Nanobody design against a Saccharothrix DUF3224 protein

The surface covered by the binder consisted of several strands and neighboring loops of a DUF3224 domain-containing protein from Saccharothrix. It offered exposed backbone, charged side chains and a few aromatic rings. The binder was a nanobody (VHH) of 123 residues, numbered here sequentially along the chain, as is the target. All structures and effects on binding were computed, and none was tested by experiment.

Target sequence: MGTQAKSDFEILTWDQDALPGADGGVMATRTTSRHRLSGDIEGEAVAELLMAHAGETYAGIMGMFRVTGSIAGRSGTFVLRNNAVFESGAVRGEVSVVPGSATGELAGLSGDGEYRSEGTRAGVITLDYDLG

Starting binder: QVQLVESGGGLVQAGGSLRLSCAASESISDSYYMGWFRQAPGPEREFVATISWNKDNTYYRNSVKGRFTISRDNAKNTVYLQMNNMKPEDTAVYYCAAMVIGLPYNAKDVDYWGQGTQVTVSS

Residues belong to the binder unless marked as the target's. At the start, Tyr33 in CDR1 and Lys55 and Tyr59 in CDR2 met the target strand at Asp15 to Asp17. CDR3 reached target Trp14, His53, Phe86, Thr120 and Arg121, among others, and the framework touched target Glu56. Each trial was made on the best design so far, the incumbent, and compared with it.

Trial 1 changed CDR3 Pro104 to Lys, Tyr105 to Gln and Lys108 to Glu, and the predicted consequence was much weaker binding. Tyr105 had hydrogen-bonded to target His53 and rested against target Glu56 and Phe86, Lys108 had paired with target Glu118, and Pro104 had only grazed the surface. The variant could not be placed reliably. Losing the ring and reversing the charge were both plausible causes.

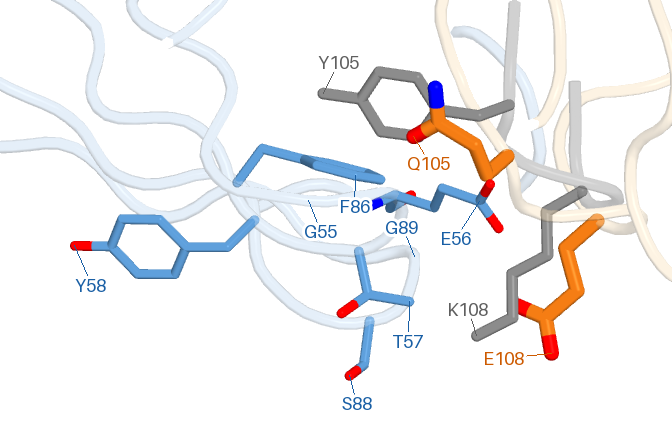
Tyr105 to Gln and Lys108 to Glu, with old side chains in gray, new ones in orange, and target residues including Glu56, Phe86 and Gly89 in blue. Here and below, any dashes link polar atoms that lie close in one sampled model; the text follows the consensus of the predictions, so the two can differ.

In trial 2, introducing Val100 to Thr in CDR3 was expected to leave binding about the same. The two side chains are similar in shape, and each only brushed target Trp14 and Arg121. The new hydroxyl found no partner, and the substitution was not kept.

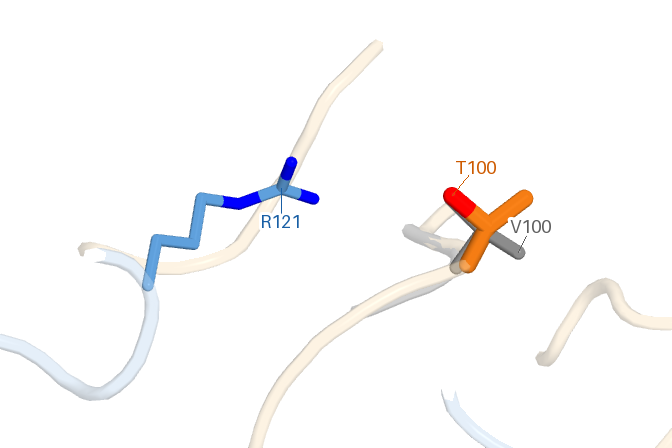
Val100 to Thr beside target Arg121.

With Ser52 to Arg in CDR2, in trial 3, predicted binding went down. Serine had made no lasting contact, whereas arginine formed a salt bridge with target Asp15 and a hydrogen bond to the backbone of target Gln16. Lys55, however, stopped resting against target Asp17. The two basic side chains may have competed for one patch, but the contacts did not clearly explain the decline.

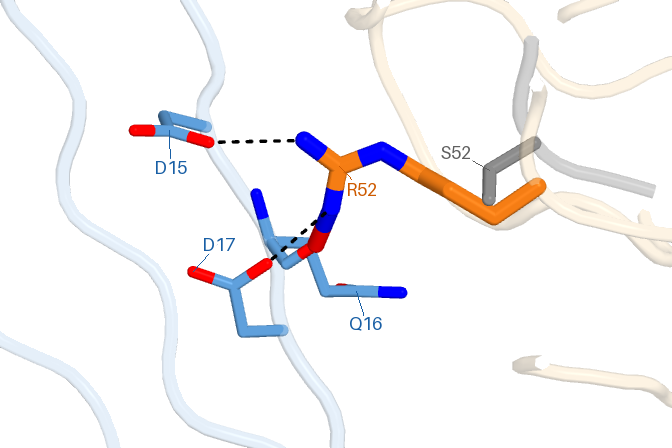
Ser52 to Arg beside target Asp15, Gln16 and Asp17.

Trial 4 altered the binder by Lys55 to Asn in CDR2, with Gly102 to Leu and Asp109 to Trp in CDR3. Its modeled grip was greatly loosened. Lys55 had formed salt bridges with target Asp15 and Asp17, the Gly102 backbone had hydrogen-bonded to target Trp14, and Asp109 had bonded to target Thr120 and Arg121. No dependable arrangement emerged, perhaps because bulky groups had replaced small ones at close polar contacts while a charge pairing was also removed.

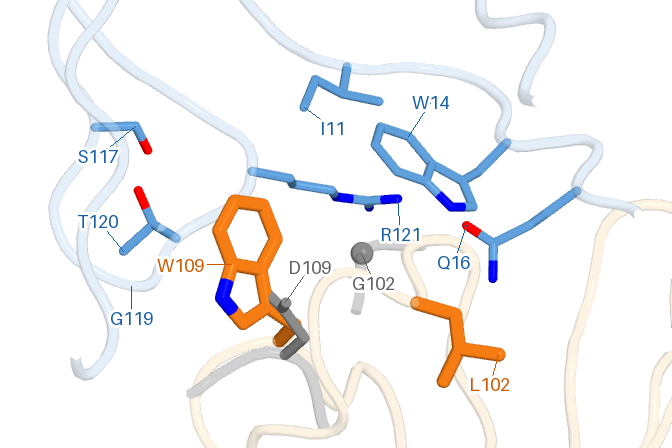
Asp109 to Trp and Gly102 to Leu near target Trp14, Thr120 and Arg121.

Trial 5, Asn57 to Ile in CDR2 with Ile101 to Glu and Asn106 to Glu in CDR3, counted as a heavy loser for predicted binding. Ile101 had nestled against target Ile11, Trp14 and Arg121, and Asn106 against target Phe86, while Asn57 had made only glancing contact. The variant's position was uncertain. The cost of burying carboxylates against largely nonpolar neighbors was a likely contributor.

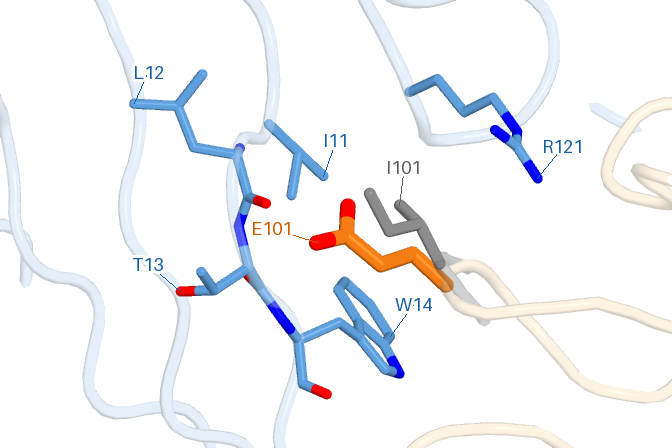
Ile101 to Glu, laid onto the earlier pose, near target Ile11, Trp14 and Arg121.

In the Tyr105 to Gln variant of trial 6, the computed hold on the target was weaker. Glutamine kept the hydrogen bond to target His53 and the contact with target Phe86, but lost the packing against target His53 and Glu56. Framework Phe47 also left target Glu56, and new CDR2 contacts did not compensate. This single substitution suggested that the broad ring mattered beyond its hydrogen bond.

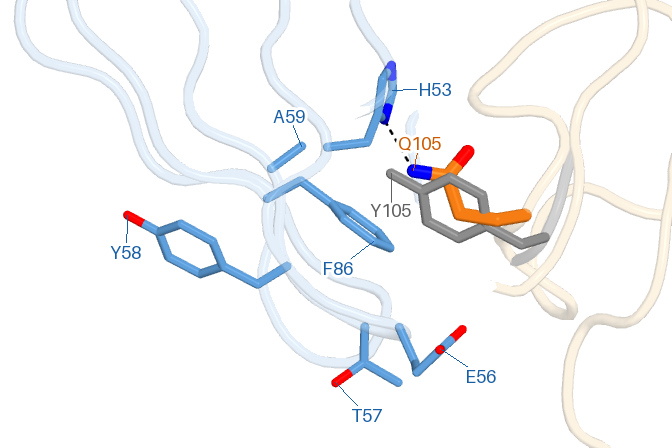
Tyr105 to Gln among target His53, Glu56 and Phe86.

Trial 7 changed Tyr59 to Asn and Tyr105 to Phe, with weakened binding as the predicted consequence. The tyrosines had hydrogen-bonded to target Gln16 and His53, respectively, and neither replacement held a steady contact. The binder shifted, gaining some packing elsewhere but losing the bond from Gly102 to target Trp14. The Tyr105 hydroxyl may have helped seat its ring, although the two substitutions could not be separated.

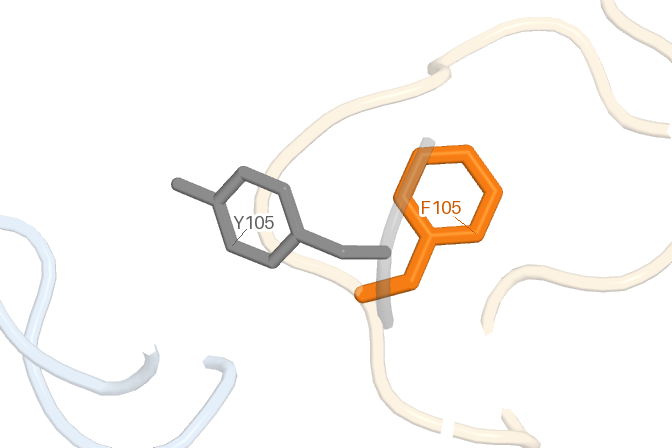
Tyr105 to Phe, with the old binder laid onto the new pose.

In trial 8, introducing Tyr33 to Lys, Tyr59 to Phe and Pro104 to Arg was expected to make binding weaker. Lys33 bonded to the backbone of target Trp14, Phe59 lay against target Met27 and Thr29, and Arg104 remained as marginal as the proline. Both tyrosine hydrogen bonds to target Gln16 were gone, as was the packing of Lys55 against target Asp17. The new contacts apparently did not repay those losses.

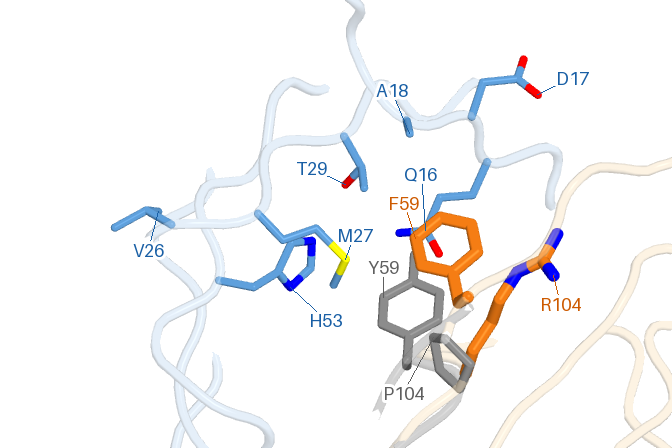
Tyr59 to Phe and Pro104 to Arg near target Gln16, Met27 and Thr29.

With Leu103 to Phe in CDR3, in trial 9, predicted binding went up. Leucine had reached only target Phe86 and Thr120. Phenylalanine kept those and added target Trp14, Met51, His53, Ile61 and Val91. The larger, flat side chain seemed to fill a mostly hydrophobic pocket that leucine had left partly empty. This variant became the incumbent.

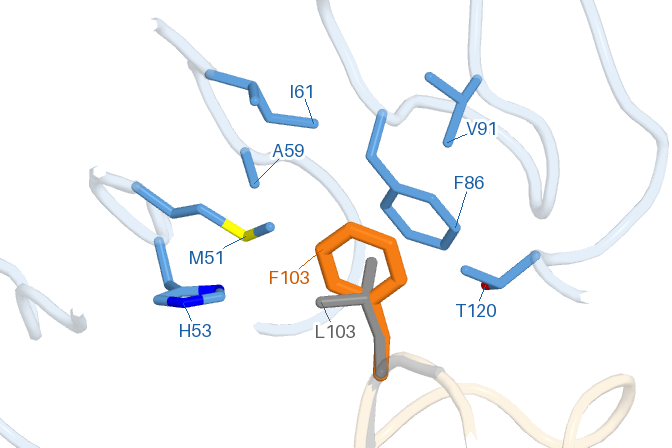
Leu103 to Phe among target Met51, His53, Ile61, Phe86, Val91 and Thr120.

Trial 10 altered CDR3 by Ile101 to Leu, Gly102 to Asp and Phe103 to Tyr. The modeled grip became far looser. All three original residues had touched target Trp14, and the Ile101 backbone had also bonded to target Arg121. The variant had no trustworthy placement. Different branching at 101, a charge at 102 or a hydroxyl in the nonpolar pocket could each have disturbed this close-fitting segment.

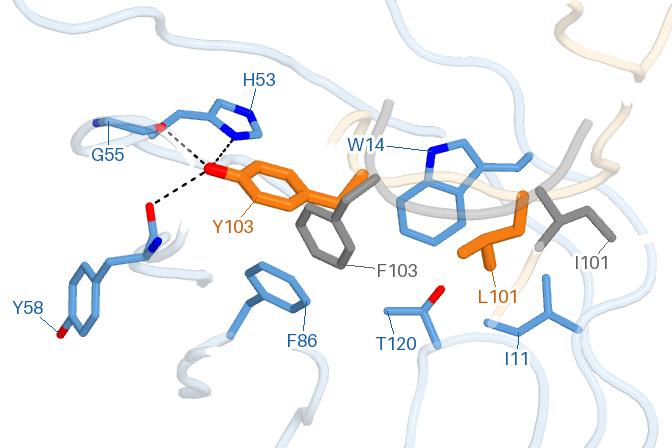
Phe103 to Tyr and Ile101 to Leu near target Ile11, Trp14, His53 and Phe86.

Trial 11, Tyr59 to Trp, Gly102 to Ile and Tyr105 to Ile, was a loser for predicted binding. Tryptophan traded the hydrogen bond to target Gln16 for broad packing over target Gln16 to Ala18, Met27 and Thr29. The binder moved, however, and the isoleucines only skimmed the surface, without the former bonds to target Trp14 and His53. More contact at position 59 apparently could not offset a poorly seated CDR3.

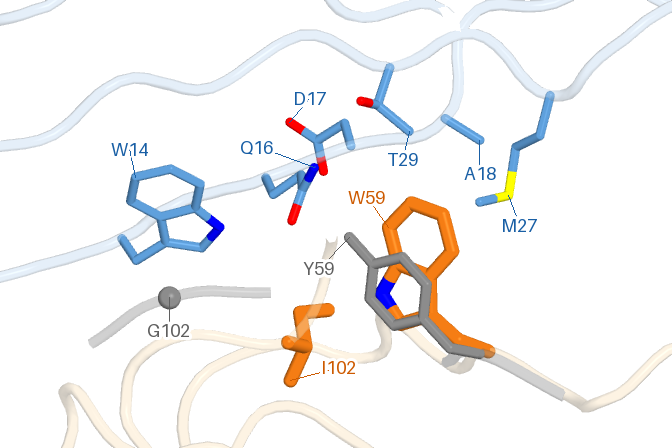
Tyr59 to Trp and Gly102 to Ile near target Trp14, Gln16 and Met27, with the old binder laid onto the new pose.

In trial 12, the variant with Ser52 to Arg and Asn57 to Tyr had a stronger computed hold. Unlike serine, Arg52 paired with target Asp15 and Asp17 and bonded to the backbone of target Gln16, taking over much of the role of Lys55. Position 57 moved its hydrogen bond from the backbone of target Gln16 to that of target Ala18 and added packing against target Asp17 and Val26. Since arginine alone had been unfavorable, its value seemed to depend on its surroundings, perhaps on reaching both aspartates. Both substitutions were carried forward.

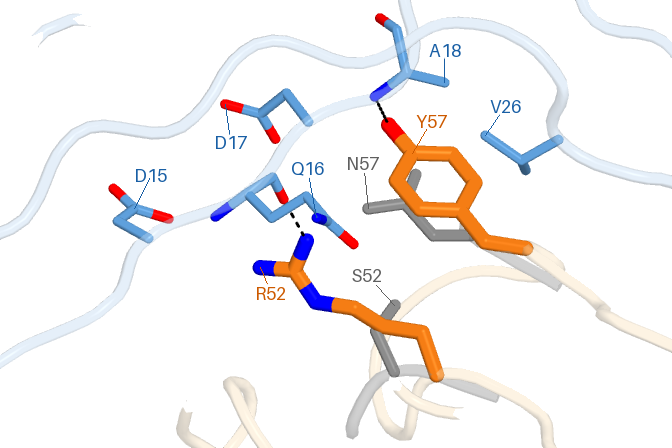
Asn57 to Tyr and Ser52 to Arg beside target Asp15 to Ala18 and Val26.

Trial 13 changed Tyr57 to Thr, Thr58 to Met and Gly102 to Ser, and the predicted consequence was sharply weakened binding. Thr57 lost the tyrosine's packing and hydrogen bond, Met58 lacked the backbone pairing with target Val26, and Ser102 lacked the bond to target Trp14. The binder shifted, and Arg52 let go of the backbone of target Gln16. New bonds from Tyr33 were apparently too little to balance losses in both CDR2 and CDR3.

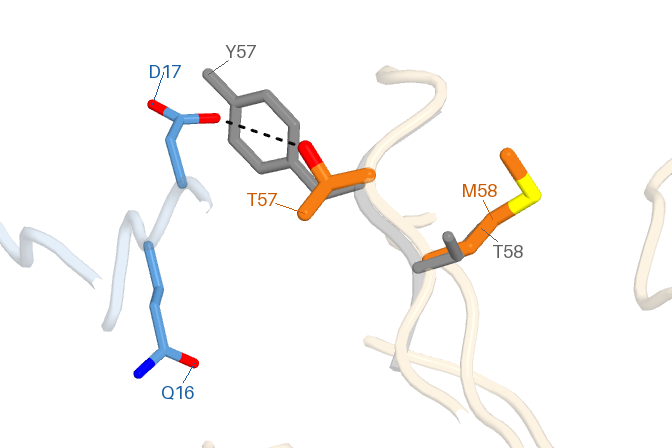
Tyr57 to Thr and Thr58 to Met near target Gln16 and Asp17, with the old binder laid onto the new pose.

In trial 14, introducing Arg52 to Asn, Tyr57 to Asn and Phe103 to Leu was expected to weaken binding. The short, neutral Asn52 lost the salt bridges, Asn57 returned to the backbone of target Gln16, and Leu103 again reached only target Phe86 and Thr120. Lys55 and Tyr59 recovered earlier bonds. The interface thus resembled the starting one, which probably accounted for the decline.

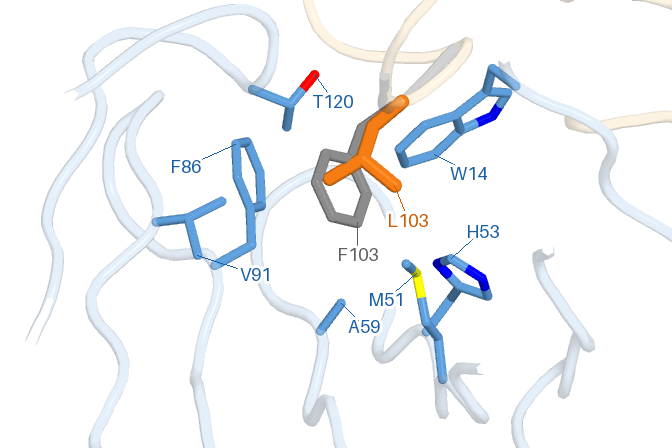
Phe103 to Leu among target Met51, His53, Phe86, Val91 and Thr120.

With Tyr57 to Asn in CDR2 and Met99 to Arg and Val100 to Arg in CDR3, in trial 15, predicted binding rose. Asn57 kept the tyrosine's contacts with target Asp17 and Ala18. Arg99 brushed the surface where methionine had made no stable contact. Arg100, replacing a scarcely engaged valine, bonded to the backbone of target Leu12 despite the nearby positive charge of target Arg121. Tyr33 gained packing against target Trp14 and bonds to the backbone of target Trp14 and Gln16. Closer engagement of this strand may have outweighed losses elsewhere, including the bond from Asp109 to the backbone of target Thr120. No single substitution could be credited, and all three entered the incumbent.

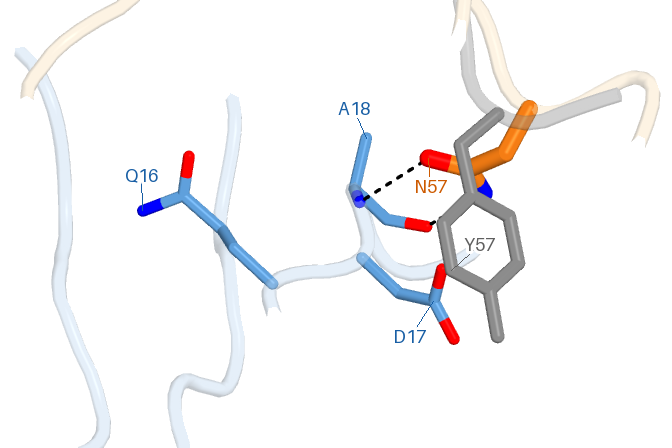
Tyr57 to Asn beside target Gln16, Asp17 and Ala18, with the old binder laid onto the new pose.

Trial 16 altered the binder by Tyr33 to Thr, Arg99 to Tyr and Tyr105 to Asn. Its modeled grip slackened greatly. Thr33 no longer held target Trp14 and Gln16, Asn105 lost target His53 and Phe86, and position 99 stayed peripheral. Arg52 also lost its salt bridges. Shortening the two tyrosines probably removed support from separate parts of the interface at once.

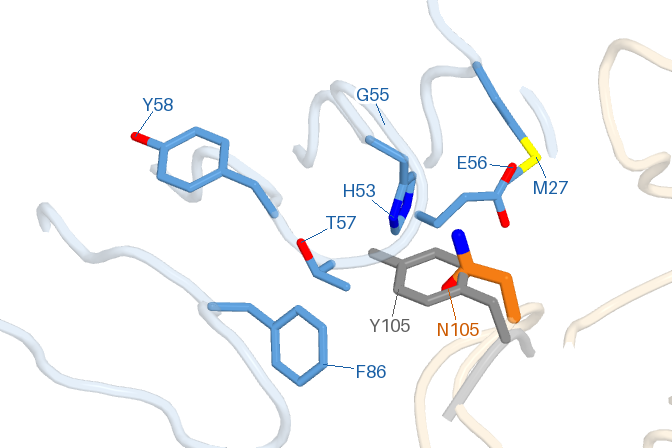
Tyr105 to Asn near target His53, Gly55, Glu56 and Phe86.

Trial 17, Arg52 to His with Pro104 to Phe, lost by a wide margin in predicted binding. Arg52 had engaged target Asp15 to Asp17, while Pro104 had hardly met target Gln16. The variant could not be positioned with confidence. Histidine, shorter and mostly neutral, was unlikely to bridge both aspartates, and removing proline may have changed the shape of CDR3.

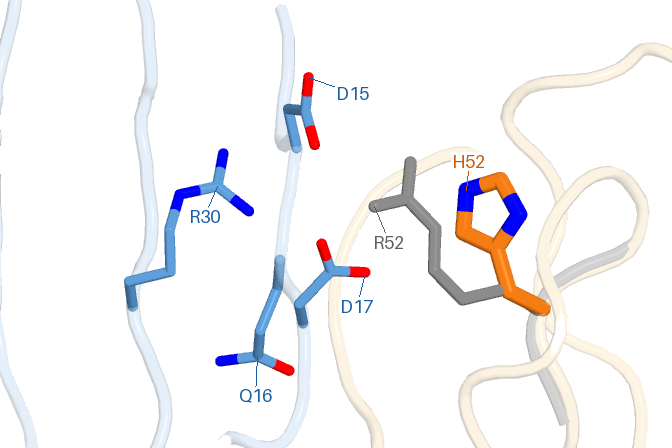
Arg52 to His, laid onto the earlier pose, near target Asp15, Gln16, Asp17 and Arg30.

In trial 18, the variant with Tyr33 to Phe and Ile101 to Leu had a much weaker computed hold. Phe33 still touched target Gln16 but, lacking a hydroxyl, lost the bonds to the backbone of target Trp14 and Gln16. Leu101 kept similar packing and added target Thr13, yet lost the backbone bond to target Arg121. Although Tyr59 gained contacts, these conservative substitutions seemed to cost important hydrogen bonds.

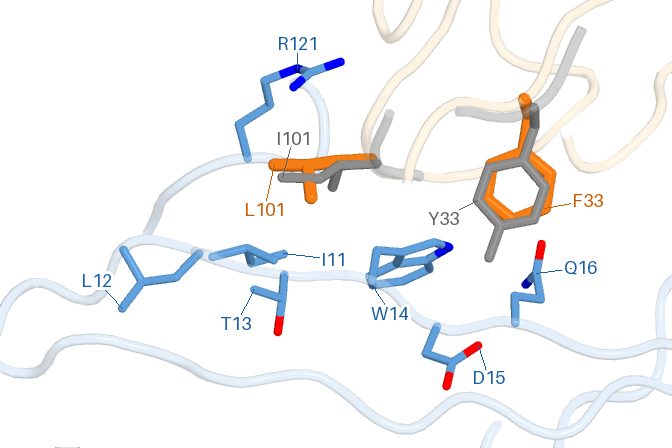
Ile101 to Leu and Tyr33 to Phe near target Ile11, Trp14, Gln16 and Arg121.

The best design was that of trial 15, predicted to bind far better than the start and modeled with a confident interface. It carried Ser52 to Arg, Met99 to Arg, Val100 to Arg and Leu103 to Phe, with position 57 back at asparagine.

Final binder: QVQLVESGGGLVQAGGSLRLSCAASESISDSYYMGWFRQAPGPEREFVATIRWNKDNTYYRNSVKGRFTISRDNAKNTVYLQMNNMKPEDTAVYYCAARRIGFPYNAKDVDYWGQGTQVTVSS

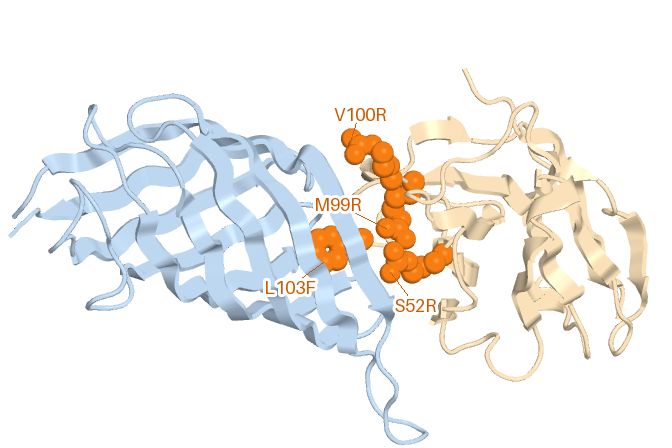
The final complex, with the target in pale blue, the binder in pale orange and side chains that differ from the start as orange spheres.

The predictions favored a binder that combined aromatic packing with polar contacts along the target strand from Ile11 to Ala18. The clearest preferences, each isolated by a single substitution, were Phe103 in the pocket around target Met51, Phe86 and Val91, and Tyr105 against target His53 and Glu56. Combined substitutions pointed to Tyr33 for bonding to the target backbone, Ile101 and the small Gly102 beside target Trp14, and Asp109 at target Thr120. Target Asp15 and Asp17 suited long, basic side chains at 52 and 55, though Arg52 was favored only in designs where it reached both. Position 57 accepted Asn or Tyr, and arginines at 99 and 100 were favored as part of a group. The predictions argued against shortening the tyrosines at 33 and 105 and, less certainly, against removing their hydroxyls, enlarging Gly102, replacing Pro104 or putting acidic side chains against the nonpolar patches.